# Designing a minibinder for a LytTR family transcriptional regulator

The target is a LytTR family transcriptional regulator from Eubacteriales, possibly a single domain of it.

Target sequence: MKVSVIRPSSDEEDEIIFRCHTLSDDMDRLIHRLRYGEIKFAGYDEHGICTIAASDIYYFEAVDNKVFAYCKQSVYEVKERLYQLEEVIEELPFMRISKSMIVNIGKILHISPALGGRFEAVLENDEKVIISRLYVPILKNKFGVR

Starting binder: MELRTLEDLARFFGVRPFRSRRGPQAIIRFRSEDDVLPVEVSEAQAEEILRRLLEAYGGAEDPEAALEEWAADEERVRELVSEVREEVR

Every structure and every effect on binding described here comes from computation, not experiment.

1. With the starting design as the baseline, the binder replacements Arg21His, Pro38Asp and Glu40Leu sharply lower predicted affinity. Originally, Arg21 rests against target Glu46, Pro38 against target Glu61, Val63 and Ser100, and Glu40 forms a salt bridge with target Lys66. The variant cannot be placed reliably, but adding an acid beside Glu61 while removing a salt bridge is plausibly costly.

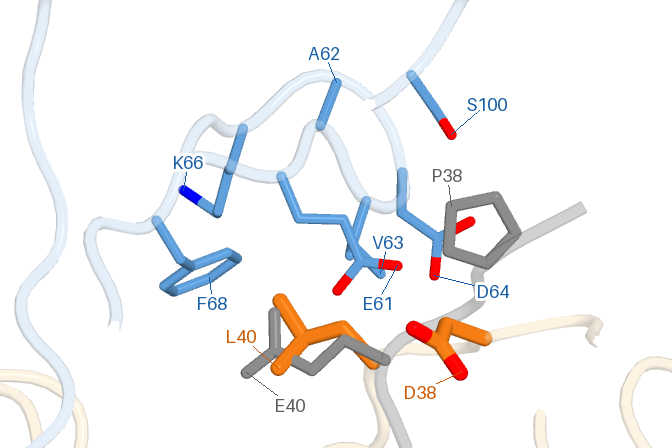
Pro38Asp and Glu40Leu near target Glu61, Val63 and Lys66, with old side chains gray, new ones orange and target residues blue. Dashes in these pictures mark polar contacts in a single prediction; only those that persist from model to model count as bonds in the text.

2. Set against the current lead, still the starting design, the predicted affinity of the Arg16Tyr, Val39Ile and Glu40Gln variant comes out behind. Tyr16, on the binder's first strand, still lies against target Tyr70 but loses arginine's salt bridge to Glu127. Binder Gln40 likewise gives up the bridge to target Lys66, while Ile39 stays peripheral. The missing charges may explain the drop.

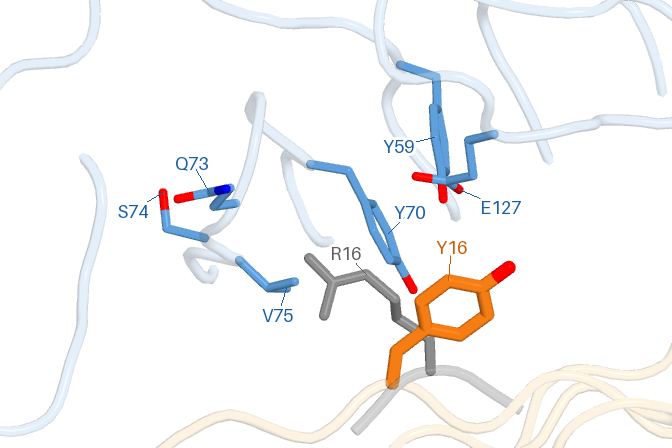
Arg16Tyr beside target Tyr70, Val75 and Glu127.

3. When Arg29Asn, Val39Met and Arg85His are applied, binding is expected to weaken greatly. In the current lead, Arg29 on the second strand hydrogen-bonds to target Tyr59 and Tyr70 and pairs with Glu61, while Arg85 on the fourth helix pairs with target Asp64. No dependable complex emerges, though the shorter, largely neutral side chains seem unlikely to preserve those pairings.

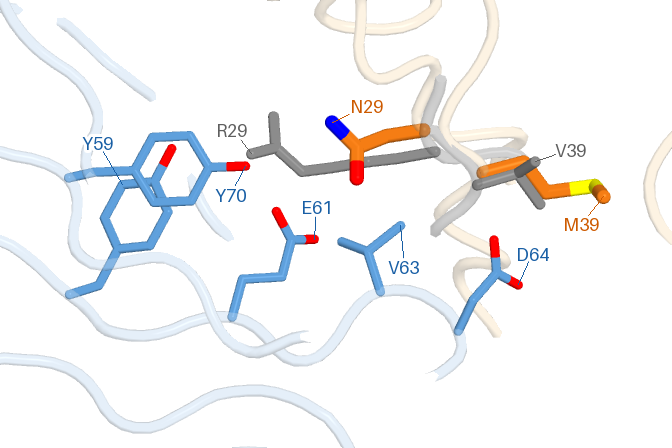
Arg29Asn and Val39Met with target Tyr59, Glu61, Val63 and Tyr70.

4. The Arg29Leu and Ser32Thr variant is modelled as a poorer binder. Leu29 finds target Ile130 but abandons arginine's polar links to Tyr59, Tyr70 and Glu61. Binder Thr32 keeps the backbone hydrogen bond with target Arg118, so suspicion falls on position 29, where hydrophobic contact appears a poor substitute for charge and hydrogen bonding.

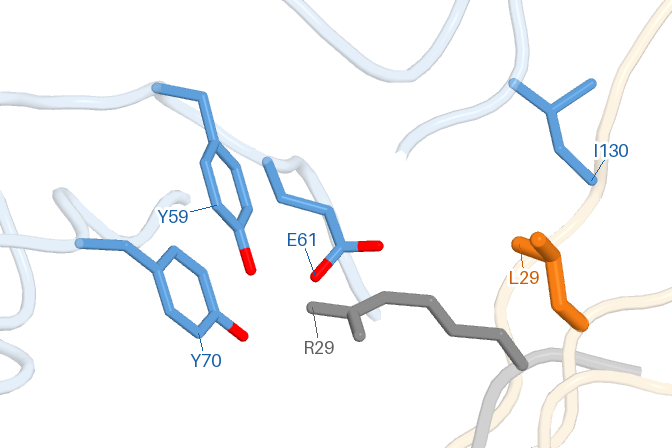
Arg29Leu among target Tyr59, Glu61, Tyr70 and Ile130.

5. Under Ile27Val and Glu40Ile, the computed interaction is disfavoured. Ile27, on the binder's second strand, sits against target Val63, Phe68 and Tyr70, a patch that valine, one carbon smaller, scarcely reaches. Binder Ile40 picks up target Val63 and Phe68 but forfeits the Lys66 salt bridge. The new packing apparently cannot repay these losses.

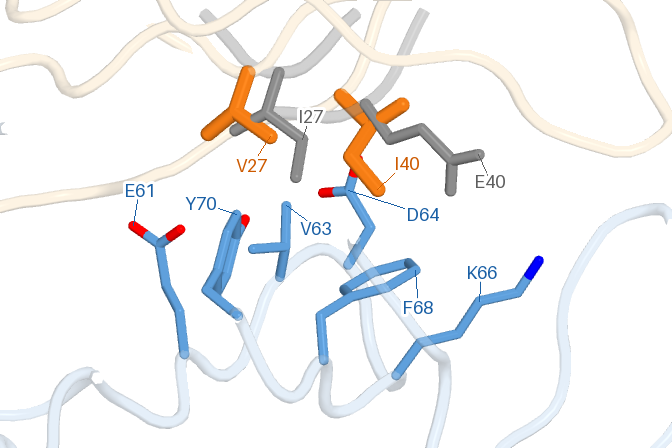
Glu40Ile and Ile27Val near target Val63, Lys66, Phe68 and Tyr70.

6. The binding prediction for Val39Met and Arg78Met is essentially no change, and the current lead stays. Binder position 39 only grazes target Val63 and Asp64 with either side chain. Met78 drops a salt bridge from the binder's fourth helix to Asp64, which suggests that this pairing is dispensable.

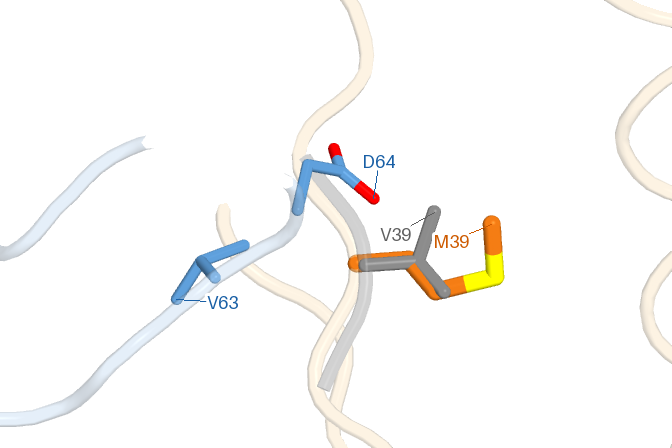
Val39Met beside target Val63 and Asp64.

7. Relative to the current lead, Ser32Ala and Pro38Asp lower predicted affinity. Ala32 loses the backbone hydrogen bond with target Arg118. On the binder's third strand, Asp38 keeps some of proline's packing but brings a negative charge close to target Glu61, and binder Arg29 loses its hydrogen bond to target Tyr70. Charge repulsion is a likely contributor.

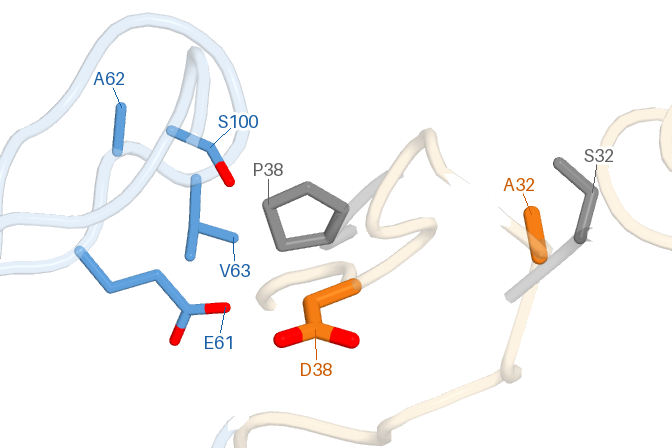
Pro38Asp and Ser32Ala with target Glu61, Val63 and Ser100.

8. The predicted affinity of the Asp34Gly, Asp35Glu and Val36Gln variant comes out ahead, making it the current lead. Where Asp35 leaned on target Lys99, the longer Glu35 forms a salt bridge with target Arg118. Gly34 surrenders a bridge to target Arg133, and Gln36 only brushes target Ile130. Elsewhere, binder Arg22 pairs with target Glu77. The new pairings may outweigh the old, though no single replacement can take the credit.

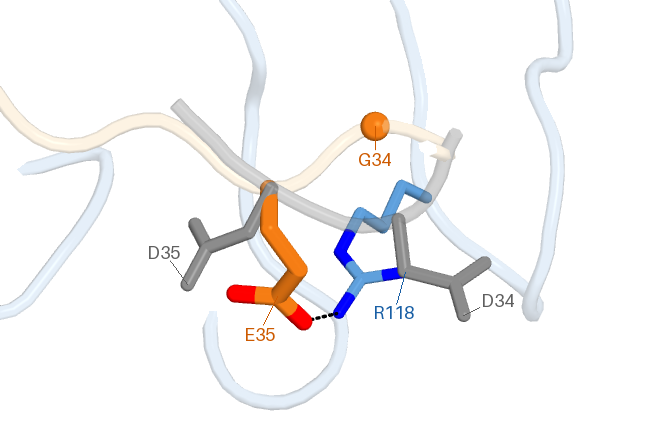
Asp35Glu and Asp34Gly near target Arg118, with the old binder laid onto the new pose.

9. With Arg21Glu, Ile27Ala and Glu35Arg applied, binding is expected to weaken severely. The variant's placement is too uncertain to interpret, but the old contacts suggest reasons. Glu21 would face target Glu46 and Arg35 would face target Arg118, both like-charge encounters, while Ala27 is probably too small to cover target Phe68 and Tyr70.

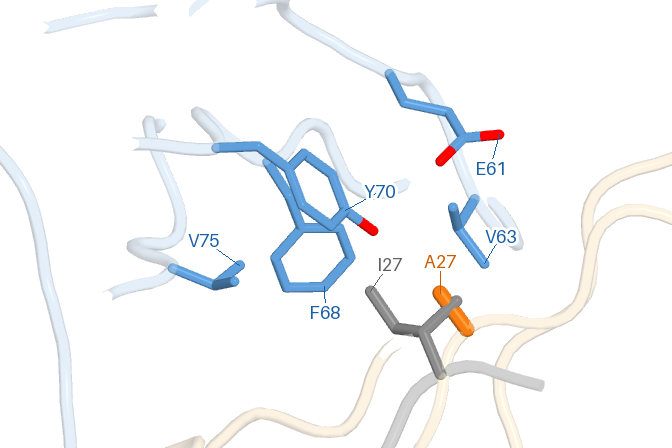
Ile27Ala opposite target Val63, Phe68 and Tyr70.

10. The Arg19Met and Glu40Asp variant is predicted to be a compromised binder. Met19 still rests against target Glu46, and Asp40 retains glutamate's contacts with target Asp64, Lys66 and Phe68. The contacts do not explain this result, although removing a positive charge near Glu46 could matter.

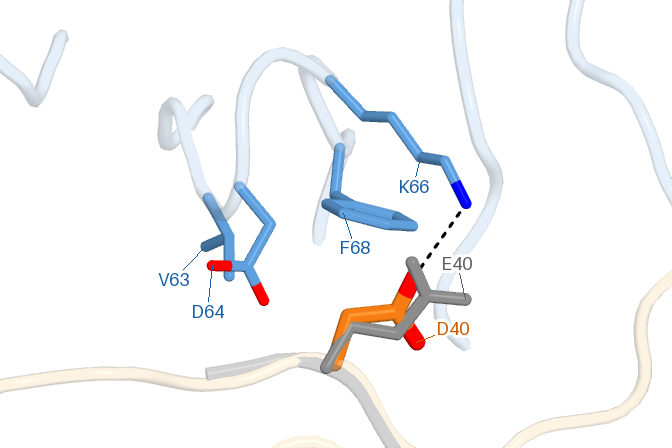
Glu40Asp beside target Asp64, Lys66 and Phe68.

11. Under Gly14Gln and Glu33Arg, the modelled interaction is favoured, and both loop replacements join the current lead. Gly14 had no lasting contact, whereas Gln14 lies against target Lys128 and hydrogen-bonds to its backbone. Binder Gln36 now bonds to that backbone too, while Arg33 merely skims target Leu115 and Arg118. The glutamine amides offer the likelier explanation, but the charge reversal may also help.

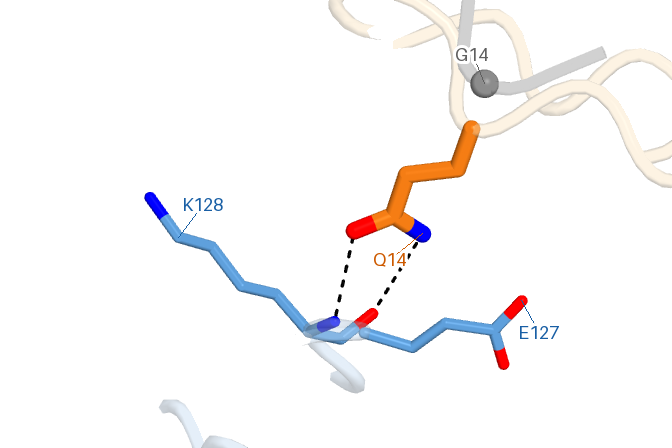
Gly14Gln next to target Glu127 and Lys128.

12. The binding prediction for Pro17Arg and Pro24Arg is a gain, and both are carried forward. Before and after, binder position 17 hardly reaches target Gln73 and position 24 has no stable target contact. Binder Arg22 does settle against target Lys66. Direct contacts leave the gain unexplained; removing the prolines may let the first two strands adjust, or extra positive charge may suit the target's acidic residues.

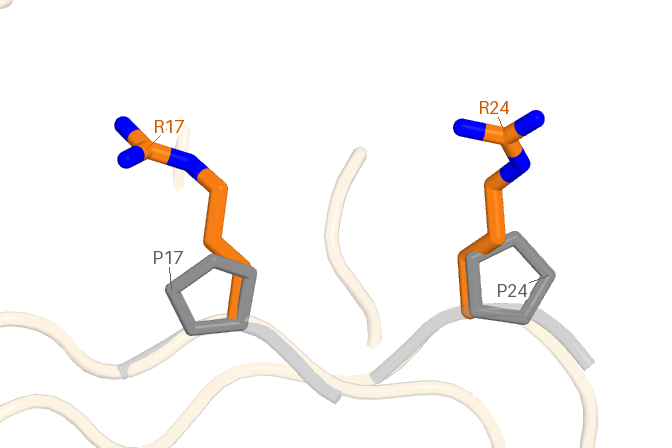
Pro17Arg and Pro24Arg, with no target residue close enough to draw.

13. With the current lead as the baseline, Gln14Trp and Gly34Gln lower predicted affinity. Bulky Trp14 loses glutamine's hold on target Lys128 and only grazes Glu127. Binder Gln34 gains a backbone hydrogen bond with target Arg118, but neighbouring binder Glu35 loses its salt bridge to that residue. Either disruption could account for the decline.

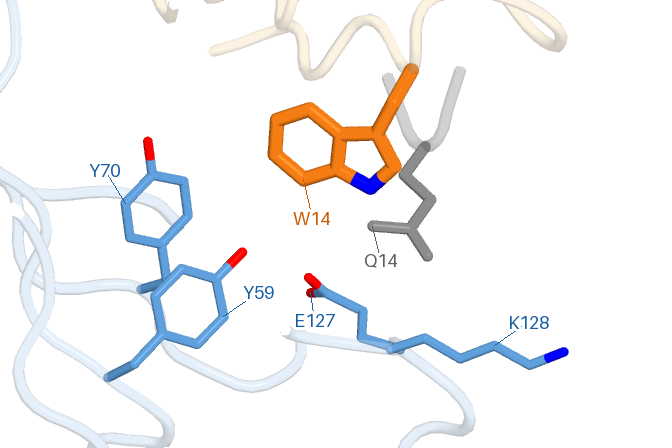
Gln14Trp near target Tyr59, Tyr70, Glu127 and Lys128.

14. Set against the current lead, the computed affinity of the Arg16Ala and Arg33Gly variant falls behind. By now binder Arg16 lies across target Tyr70 and Val75, hydrogen-bonds to the backbones of Cys71 and Ser74, and pairs with Glu127. Alanine keeps almost none of this, and new backbone hydrogen bonds between binder Gly33 and Gly34 and target Arg118 apparently fail to compensate.

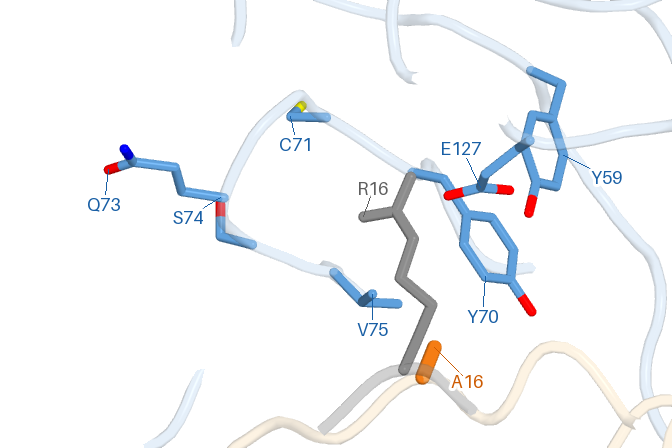
Arg16Ala among target Tyr70, Cys71, Ser74, Val75 and Glu127.

15. When Gln36Thr and Glu40Ile are applied, binding is expected to weaken. The shorter Thr36 no longer reaches the backbone of target Lys128 and only brushes Ile130. As in step 5, Ile40 trades the salt bridge with target Lys66 for packing against Val63 and Phe68. Binder Arg22 also lets go of target Lys66 and Glu77. Again, hydrophobic contact seems not to make up for lost polar links.

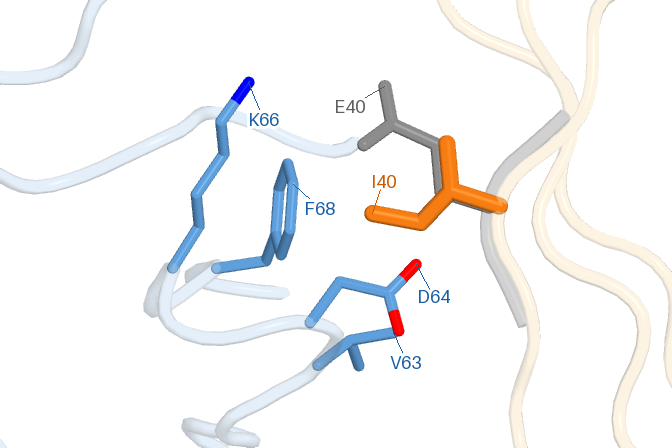
Glu40Ile beside target Val63, Lys66 and Phe68.

16. The Arg33Phe and Arg78Val variant is modelled as roughly equivalent to the current lead and is not adopted. Phe33 skims target Leu115 just as arginine did, and Val78 gives up what had become a marginal contact with target Asp64. Both binder positions appear peripheral enough to tolerate quite different chemistry.

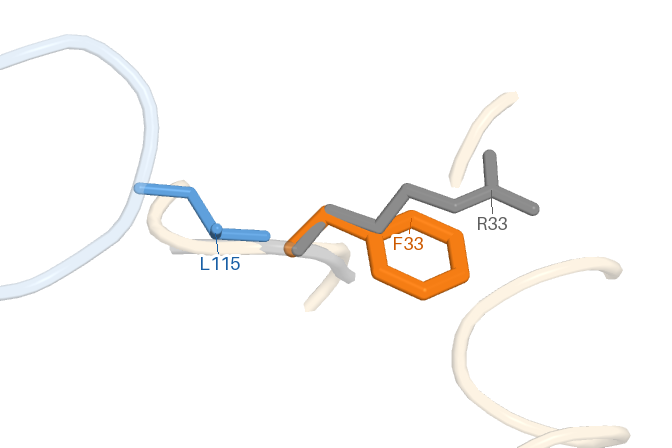
Arg33Phe near target Leu115.

17. Under Phe18Leu, Glu40Arg and Arg78Asn, the predicted interaction is strongly disfavoured. Leu18 still meets target Phe68 and Val75, with a smaller side chain, and Asn78 sits clear of the target. Arg40 puts a positive charge against target Lys66, where glutamate made a salt bridge. That mismatch may unsettle the binder loop carrying Arg21 and Arg22, which loses contact with target Glu46, Lys66 and Glu77.

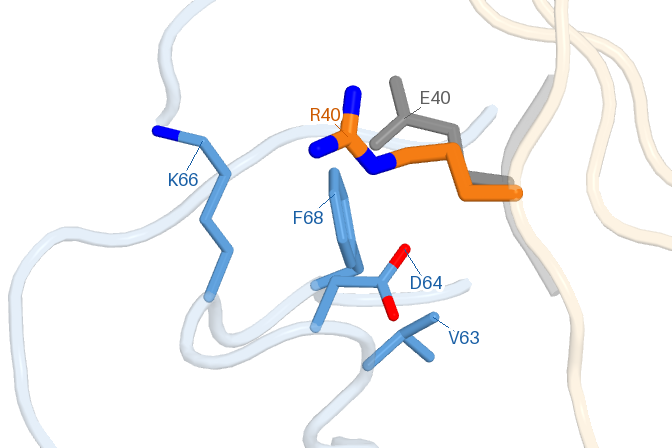
Glu40Arg beside target Asp64, Lys66 and Phe68.

18. The binding prediction for Gln14Trp, Arg16Thr and Gly34Asp is a loss. Trp14 does rest against target Lys128 this time, but neither it nor binder Gln36 hydrogen-bonds to that backbone. Thr16 keeps only target Tyr70 from arginine's network, and Asp34 adds little contact. The lost polar interactions are the probable cause.

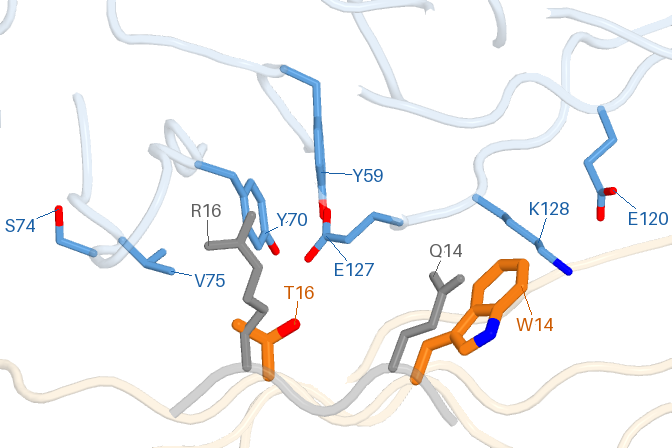
Arg16Thr and Gln14Trp with target Tyr70, Val75, Glu127 and Lys128.

The best design overall comes from step 12 and is predicted to bind far better than the start, with a confidently modelled interface. It carries Gly14Gln, Pro17Arg, Pro24Arg, Glu33Arg, Asp34Gly, Asp35Glu and Val36Gln.

Final binder: MELRTLEDLARFFQVRRFRSRRGRQAIIRFRSRGEQLPVEVSEAQAEEILRRLLEAYGGAEDPEAALEEWAADEERVRELVSEVREEVR

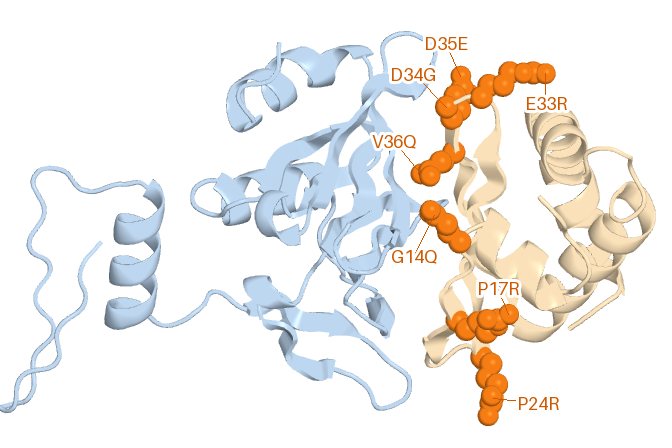
The whole final complex, with the target pale blue, the binder pale orange and side chains that differ from the start as orange spheres.

For this target, the predictions favour a hydrophobic centre surrounded by matched charges. Binder Phe18, Ile27 and Pro38 cover the patch formed by target Val63, Phe68, Tyr70 and Val75. Around it, binder arginines at 16, 19, 22, 29 and 85 pair with target Glu127, Glu46, Glu77, Glu61 and Asp64 respectively, while binder glutamates at 35 and 40 meet target Arg118 and Lys66. Binder positions 14 and 36 suit glutamine, which is long and polar enough to hydrogen-bond to the backbone of target Lys128.

Because the replacements always come in groups, individual preferences remain inferences. Still, the predictions argue against shrinking binder Ile27, replacing Arg16, Arg29 or Glu40, putting an acid at 38 or tryptophan at 14, and reversing a paired charge. The binder's peripheral positions 33, 39 and 78 appear to leave the most room for variation.